Q: The target is the acyl-CoA thioester hydrolase YbgC from Bacteroidota.

Target sequence: MEHKTHIKVRYYETDQMGVVHHSNYIRYFETAREEMMDHFGVPYTYTESLGIIMPVHAIHCDYIHPARYGQVLTVVTTIKEMPRSRITFHYRVLNDSDTLLATGYVTLAFVNASRGVPVRAPRFLTEVLEKYVNLKKTNQQENV

Starting minibinder: SYEDVLEILEDIDTYAYRRGSIDLDELAASLRRKYGDRATLDARRDGNRFRLEFVWNDGDRATIDIVEVRNPDSGETKFLIRADYLGNLNQ

Co-folded model of the target and the binder:
Amino acid sequence: MEHKTHIKVRYYETDQMGVVHHSNYIRYFETAREEMMDHFGVPYTYTESLGIIMPVHAIHCDYIHPARYGQVLTVVTTIKEMPRSRITFHYRVLNDSDTLLATGYVTLAFVNASRGVPVRAPRFLTEVLEKYVNLKKTNQQENV
Amino acid sequence: SYEDVLEILEDIDTYAYRRGSIDLDELAASLRRKYGDRATLDARRDGNRFRLEFVWNDGDRATIDIVEVRNPDSGETKFLIRADYLGNLNQ
Repeated sequence: MEHKTHIKVRYYETDQMGVVHHSNYIRYFETAREEMMDHFGVPYTYTESLGIIMPVHAIHCDYIHPARYGQVLTVVTTIKEMPRSRITFHYRVLNDSDTLLATGYVTLAFVNASRGVPVRAPRFLTEVLEKYVNLKKTNQQENV
Repeated sequence: SYEDVLEILEDIDTYAYRRGSIDLDELAASLRRKYGDRATLDARRDGNRFRLEFVWNDGDRATIDIVEVRNPDSGETKFLIRADYLGNLNQ
């Protein structure tokens, strides 16, 4: 399950030399996963309307080449595994010449907002994702 | 917090950009002044490789790895960065 987000680099995202601060790639990840969820009809706002929040649990980012002011970036967002207690988004960031600038992932938890306790991914979300994500099977399945 | 990780990345960028190189003792001292009331920093250097490990009082963790690479043709220095964050919400 894959989605592409296009981001025009803004002046306020860059240092004095027009180079994007490393922190902003993580913000691009957030923009990209929100856009992906909207595109597939499972927006964050619906999850939140059910009383479930999704705090960041883990981040990984490899920074390979700088992005600069004036570039249009493509963030390729992929979900590779079915969520259970957590959901992981994988990212590739490309410039307008298709050069790979960064890779990473962000893992979010599901938490009941009023009780402050962890929950599993809501059924509406897993039902949509089942169509796309469960494409790999282990060879260790019991023979029928 | 993960917001602290974003701020730390900006601090490292500002430091490295302004100086063109990394003095680990100077960088670590600066980060400890800013974050030392809420996190412990372990900073290590092995040749051109730098590892910054943060442990927050609440158990959050982050690792920032930096590799200083000099282009032998141009003499320019660049920094390859890897950032990892893990929240204490492990369940």

All structures and binding effects here are computer predictions, not measurements.

What do D13Q and Y85L do to the binder together?

A: The design scores below the start. Q13 still hydrogen-bonds to the target backbone but loses D13's bond to the side chain of target H22. L85 keeps target I59 while giving up V56 and H57. Either loss could be responsible.

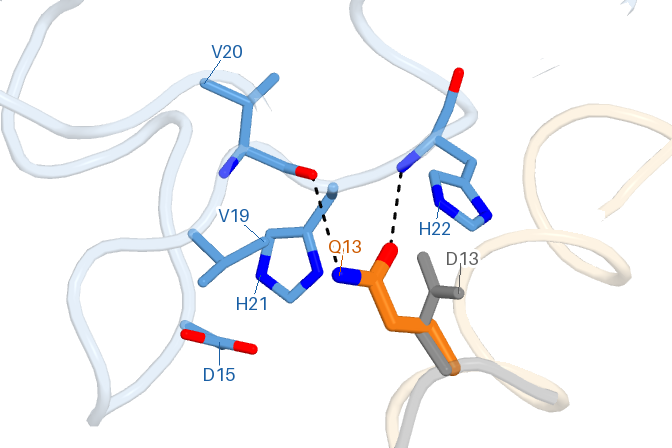
D13Q beside target V20, H21 and H22, with the old side chain gray, the new one orange and target residues blue. Throughout, dashed lines are the polar contacts of just the one model drawn; the text follows the consensus of the predictions, so the two can differ.

Q: What about Y85H alone?

A: It scores far below the start. The tyrosine lies against target V56, H57 and I59 and pairs with the I59 backbone. The histidine cannot be placed reliably, so a need for a more hydrophobic side chain is only an inference.

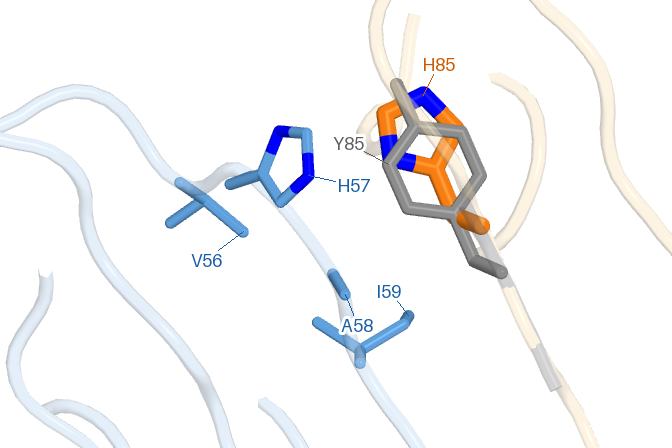
Y85H with target V56, H57, A58 and I59.

Q: How does I81M, also on strand 4, fare?

A: It outperforms the start in silico and becomes the working design. Both residues touch target H22 and Y63 and share a backbone hydrogen bond with Y63. Flexible methionine may fit better, but the unchanged contacts don't explain the gain.

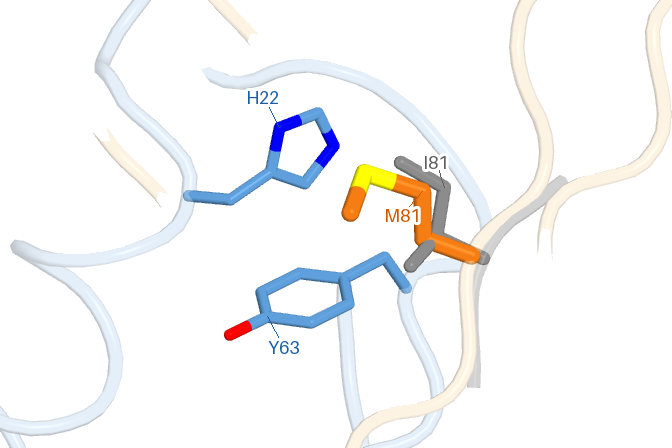
I81M with target H22 and Y63.

Q: And methionine in helix 1, with L9M?

A: This scores below the working design. Leucine rests against target H22 and S23, and methionine also reaches I26 and Y63. That extra reach brings no benefit, perhaps because the site prefers leucine's compact, branched shape.

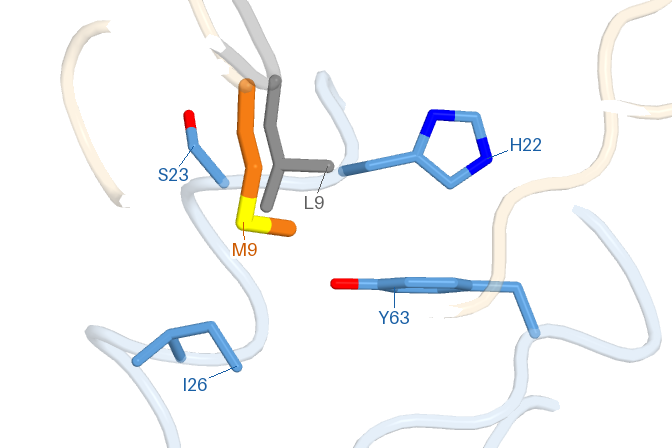
L9M among target H22, S23, I26 and Y63.

Q: What does the loop mutation L89S do?

A: The design scores about level, so leucine stays. Serine gives up the packing against target H57, which suggests that this contact contributes little.

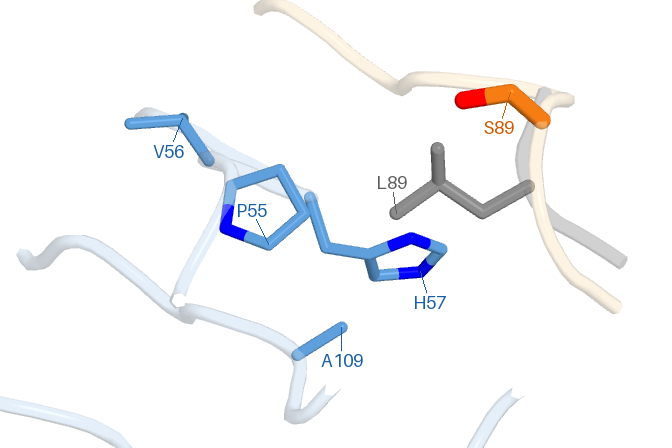
L89S near target P55, V56, H57 and A109.

Q: What about G87A, in the same loop?

A: It scores above the working design and is kept. The backbone hydrogen bond to target H57 remains, and alanine now packs against that residue too. Its methyl group probably fills a small space and may also stiffen the loop.

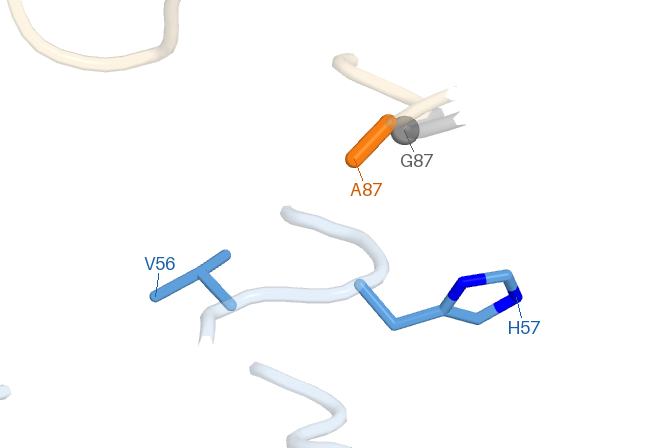
G87A beside target V56 and H57.

Q: How does L6D compare?

A: It underperforms by a wide margin in silico. Leucine lies against target S23, I26 and R27, whereas aspartate offers only a salt bridge to R27. Binder Y17 also loses its hold on target Q16 and M17. The charge pair apparently cannot replace nonpolar packing.

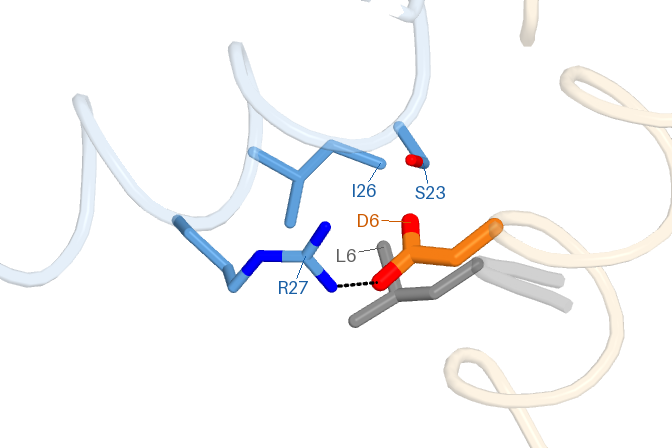
L6D with target S23, I26 and R27.

Q: And Y2L, at the start of helix 1?

A: This outperforms the working design in silico and is carried forward. Tyrosine touches target I26 and I59 and hydrogen-bonds to E30. Leucine keeps only I59, and binder L6 loses target R27. A smaller nonpolar residue may sit more comfortably, though the contacts alone don't account for the improvement.

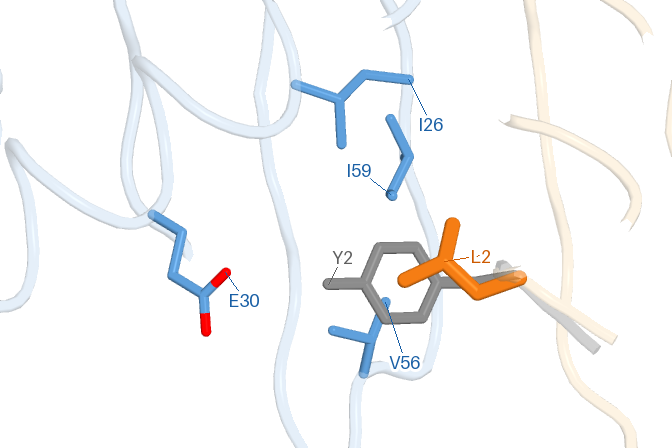
Y2L among target I26, E30, V56 and I59.

Q: What happens with D84H and L86R together?

A: The design roughly ties, and neither mutation is kept. H84 retains a hydrogen bond to target H60 and adds one to the I59 backbone, but stops packing against H60. R86 only grazes target H57 and A58, where leucine leans on H57. Gains and losses may cancel.

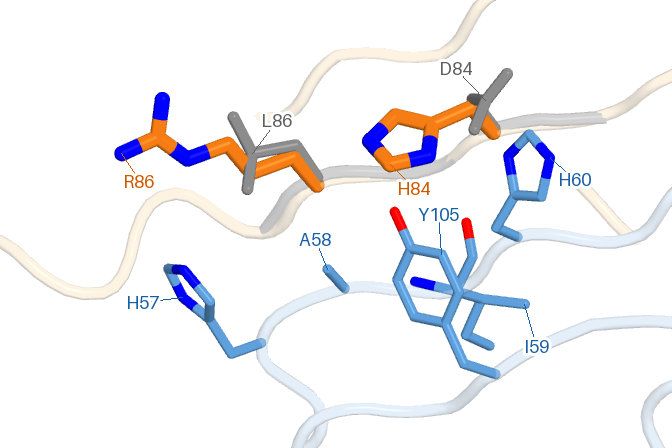
D84H and L86R along target H57, A58, I59 and H60.

Q: What does L9N do?

A: It scores far below the working design. Asparagine keeps target S23 but loses H22. Taken with L9M, this suggests that both leucine's nonpolar surface and its shape matter against that histidine.

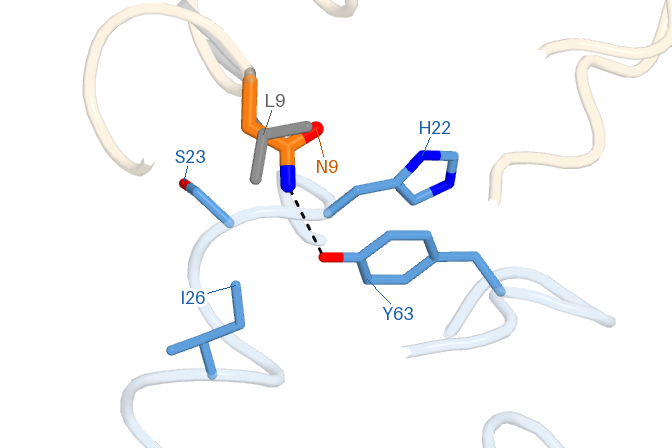
L9N with target H22, S23, I26 and Y63.

Q: How about K78S on strand 4?

A: The outcome is essentially unchanged, and lysine stays. It only brushes target I64 and H65, and serine makes no lasting contact, so there seems little to lose.

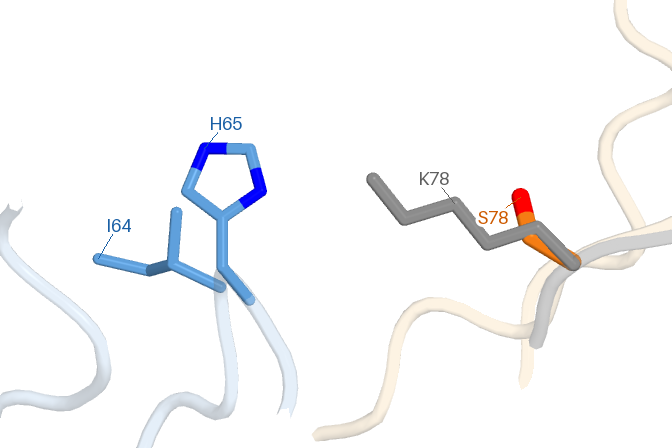
K78S near target I64 and H65.

Q: What follows from L2N?

A: The design underperforms in silico. Asparagine touches target V56 in place of I59. Binder L6 regains target R27, but binder E10 and Y17 lose packing against target H21 and Q16, respectively. A polar amide probably suits the nonpolar V56 and I59 patch less well.

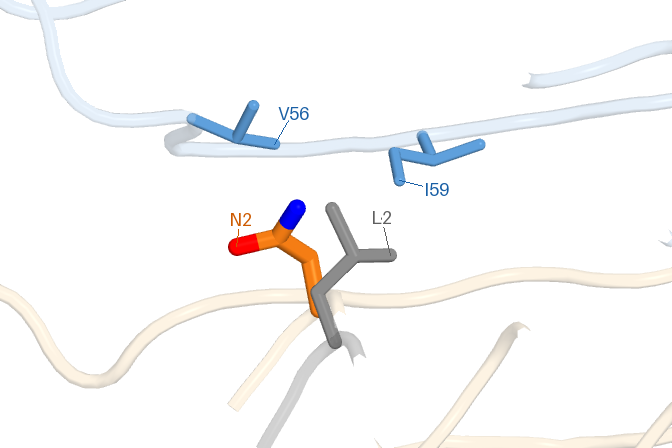
L2N beside target V56 and I59.

Q: And Y17L, farther along the helix?

A: It scores on a par with the working design and is not adopted. Leucine loses the hydrogen bond to target Q16, still touches Q16 and M17, and adds D15. That bond appears dispensable.

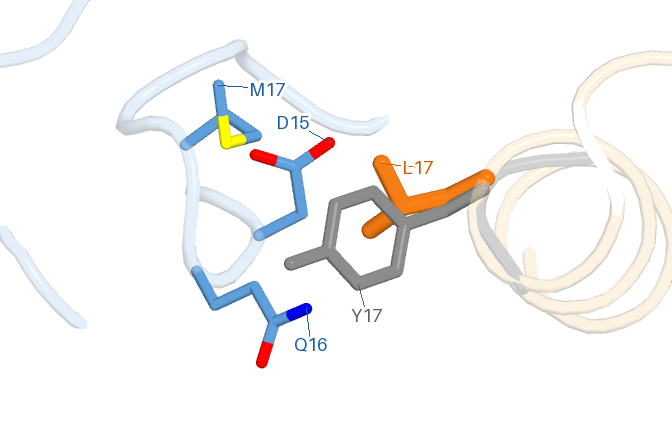
Y17L with target D15, Q16 and M17.

Q: What about pairing L2I with K78W?

A: The pair scores below the working design. Isoleucine loses leucine's contact with target I59, and tryptophan loses lysine's faint touch on target I64 and H65. Since binder position 78 tolerates serine, L2I is a plausible cause, but the bulky tryptophan cannot be ruled out.

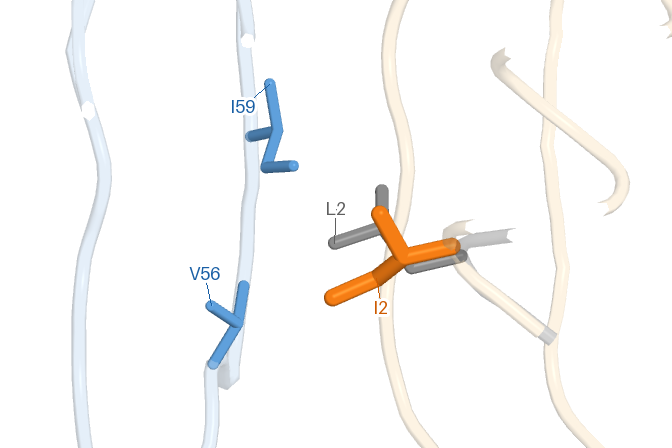
L2I near target V56 and I59.

Q: How does Y17E fare?

A: It comes out about even, so tyrosine remains. Glutamate trades target Q16 and M17 for contact with D15, bringing like charges close. Even this is tolerated, suggesting a permissive position.

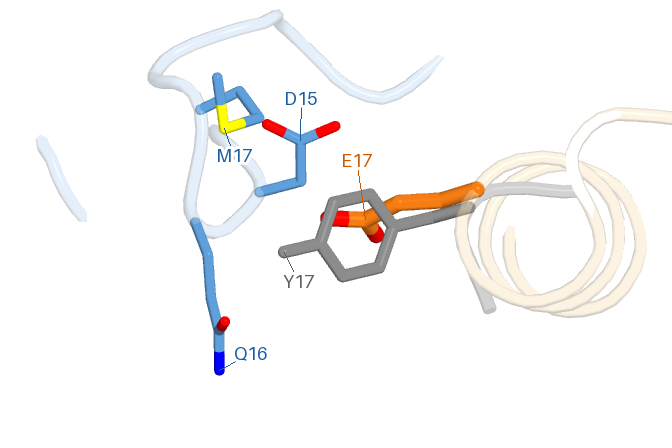
Y17E beside target D15, Q16 and M17.

Q: What does D13I do?

A: It underperforms heavily in silico. Isoleucine touches target H22 but cannot make aspartate's hydrogen bonds to its backbone and side chain. Binder L9 also loses target H22 and S23, and binder Y17 its bond to target Q16. Aspartate's bonds probably hold the helix in place.

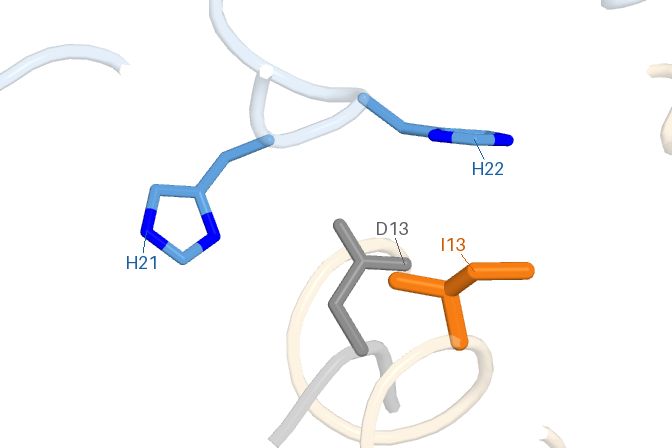
D13I with target H21 and H22.

Q: And L6D, now that the binder carries L2?

A: Again it scores far below the working design. Aspartate touches target S23 and forms a salt bridge with R27, but loses I26. Binder E10 loses its own contacts with target S23 and R27, and binder Y17 its bond to target Q16. Both L6D designs point to a need for hydrophobic contact with target I26.

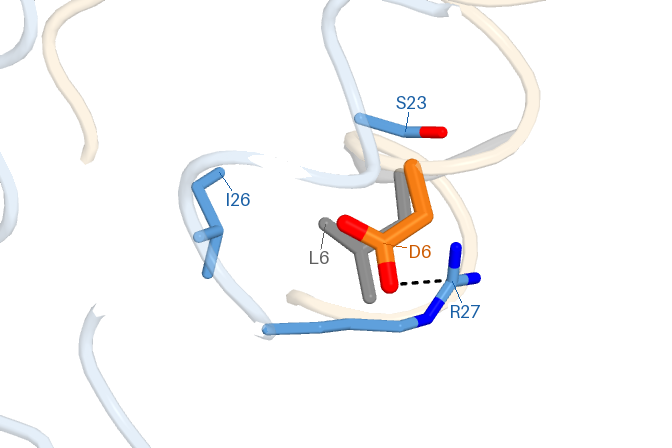
L6D beside target S23, I26 and R27.

Q: What about V5F together with A16I?

A: This design scores above the working design, and both mutations are kept. Phenylalanine reaches target I59, where valine makes no stable contact. Binder L2 shifts from target I59 to V56, binder R82 gains packing against target D62, and binder E10 loses target S23 and R27. Neither residue at binder position 16 steadily touches the target. Fuller coverage of the nonpolar patch could explain the gain, but neither mutation is tested alone.

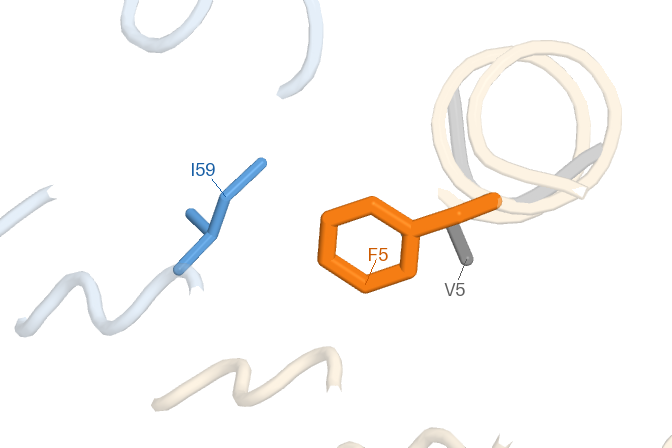
V5F beside target I59.

Q: Which design is best overall?

A: The one carrying Y2L, V5F, A16I, I81M and G87A. It far outperforms the start in silico, and its interface is predicted with confidence.

Its sequence: SLEDFLEILEDIDTYIYRRGSIDLDELAASLRRKYGDRATLDARRDGNRFRLEFVWNDGDRATIDIVEVRNPDSGETKFLMRADYLANLNQ

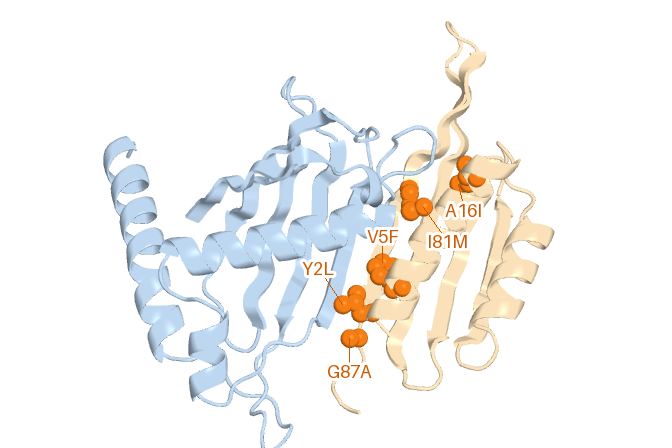
The whole final complex, with the target pale blue, the binder pale orange and side chains that differ from the start as orange spheres.

Q: What does this target want from a binder?

A: The predictions favor backbone pairing alongside a closely packed helix. Binder positions 81, 83, 85 and 87 hydrogen-bond to the backbone of target Y63, C61, I59 and H57, respectively. Among the residues tried, methionine is preferred at 81, tyrosine at 85 and alanine at 87.

On the helix, the predictions favor aspartate at 13 to hydrogen-bond with target H22, leucines at 6 and 9 against target H22, S23 and I26, and leucine at 2, probably with phenylalanine at 5, over target V56 and I59. Binder positions 17, 78, 84, 86 and 89 tolerate at least some change.

For predicted binding, avoid small polar or charged residues at 2, 6 and 9, methionine at 9, histidine at 85, and a nonpolar replacement for D13.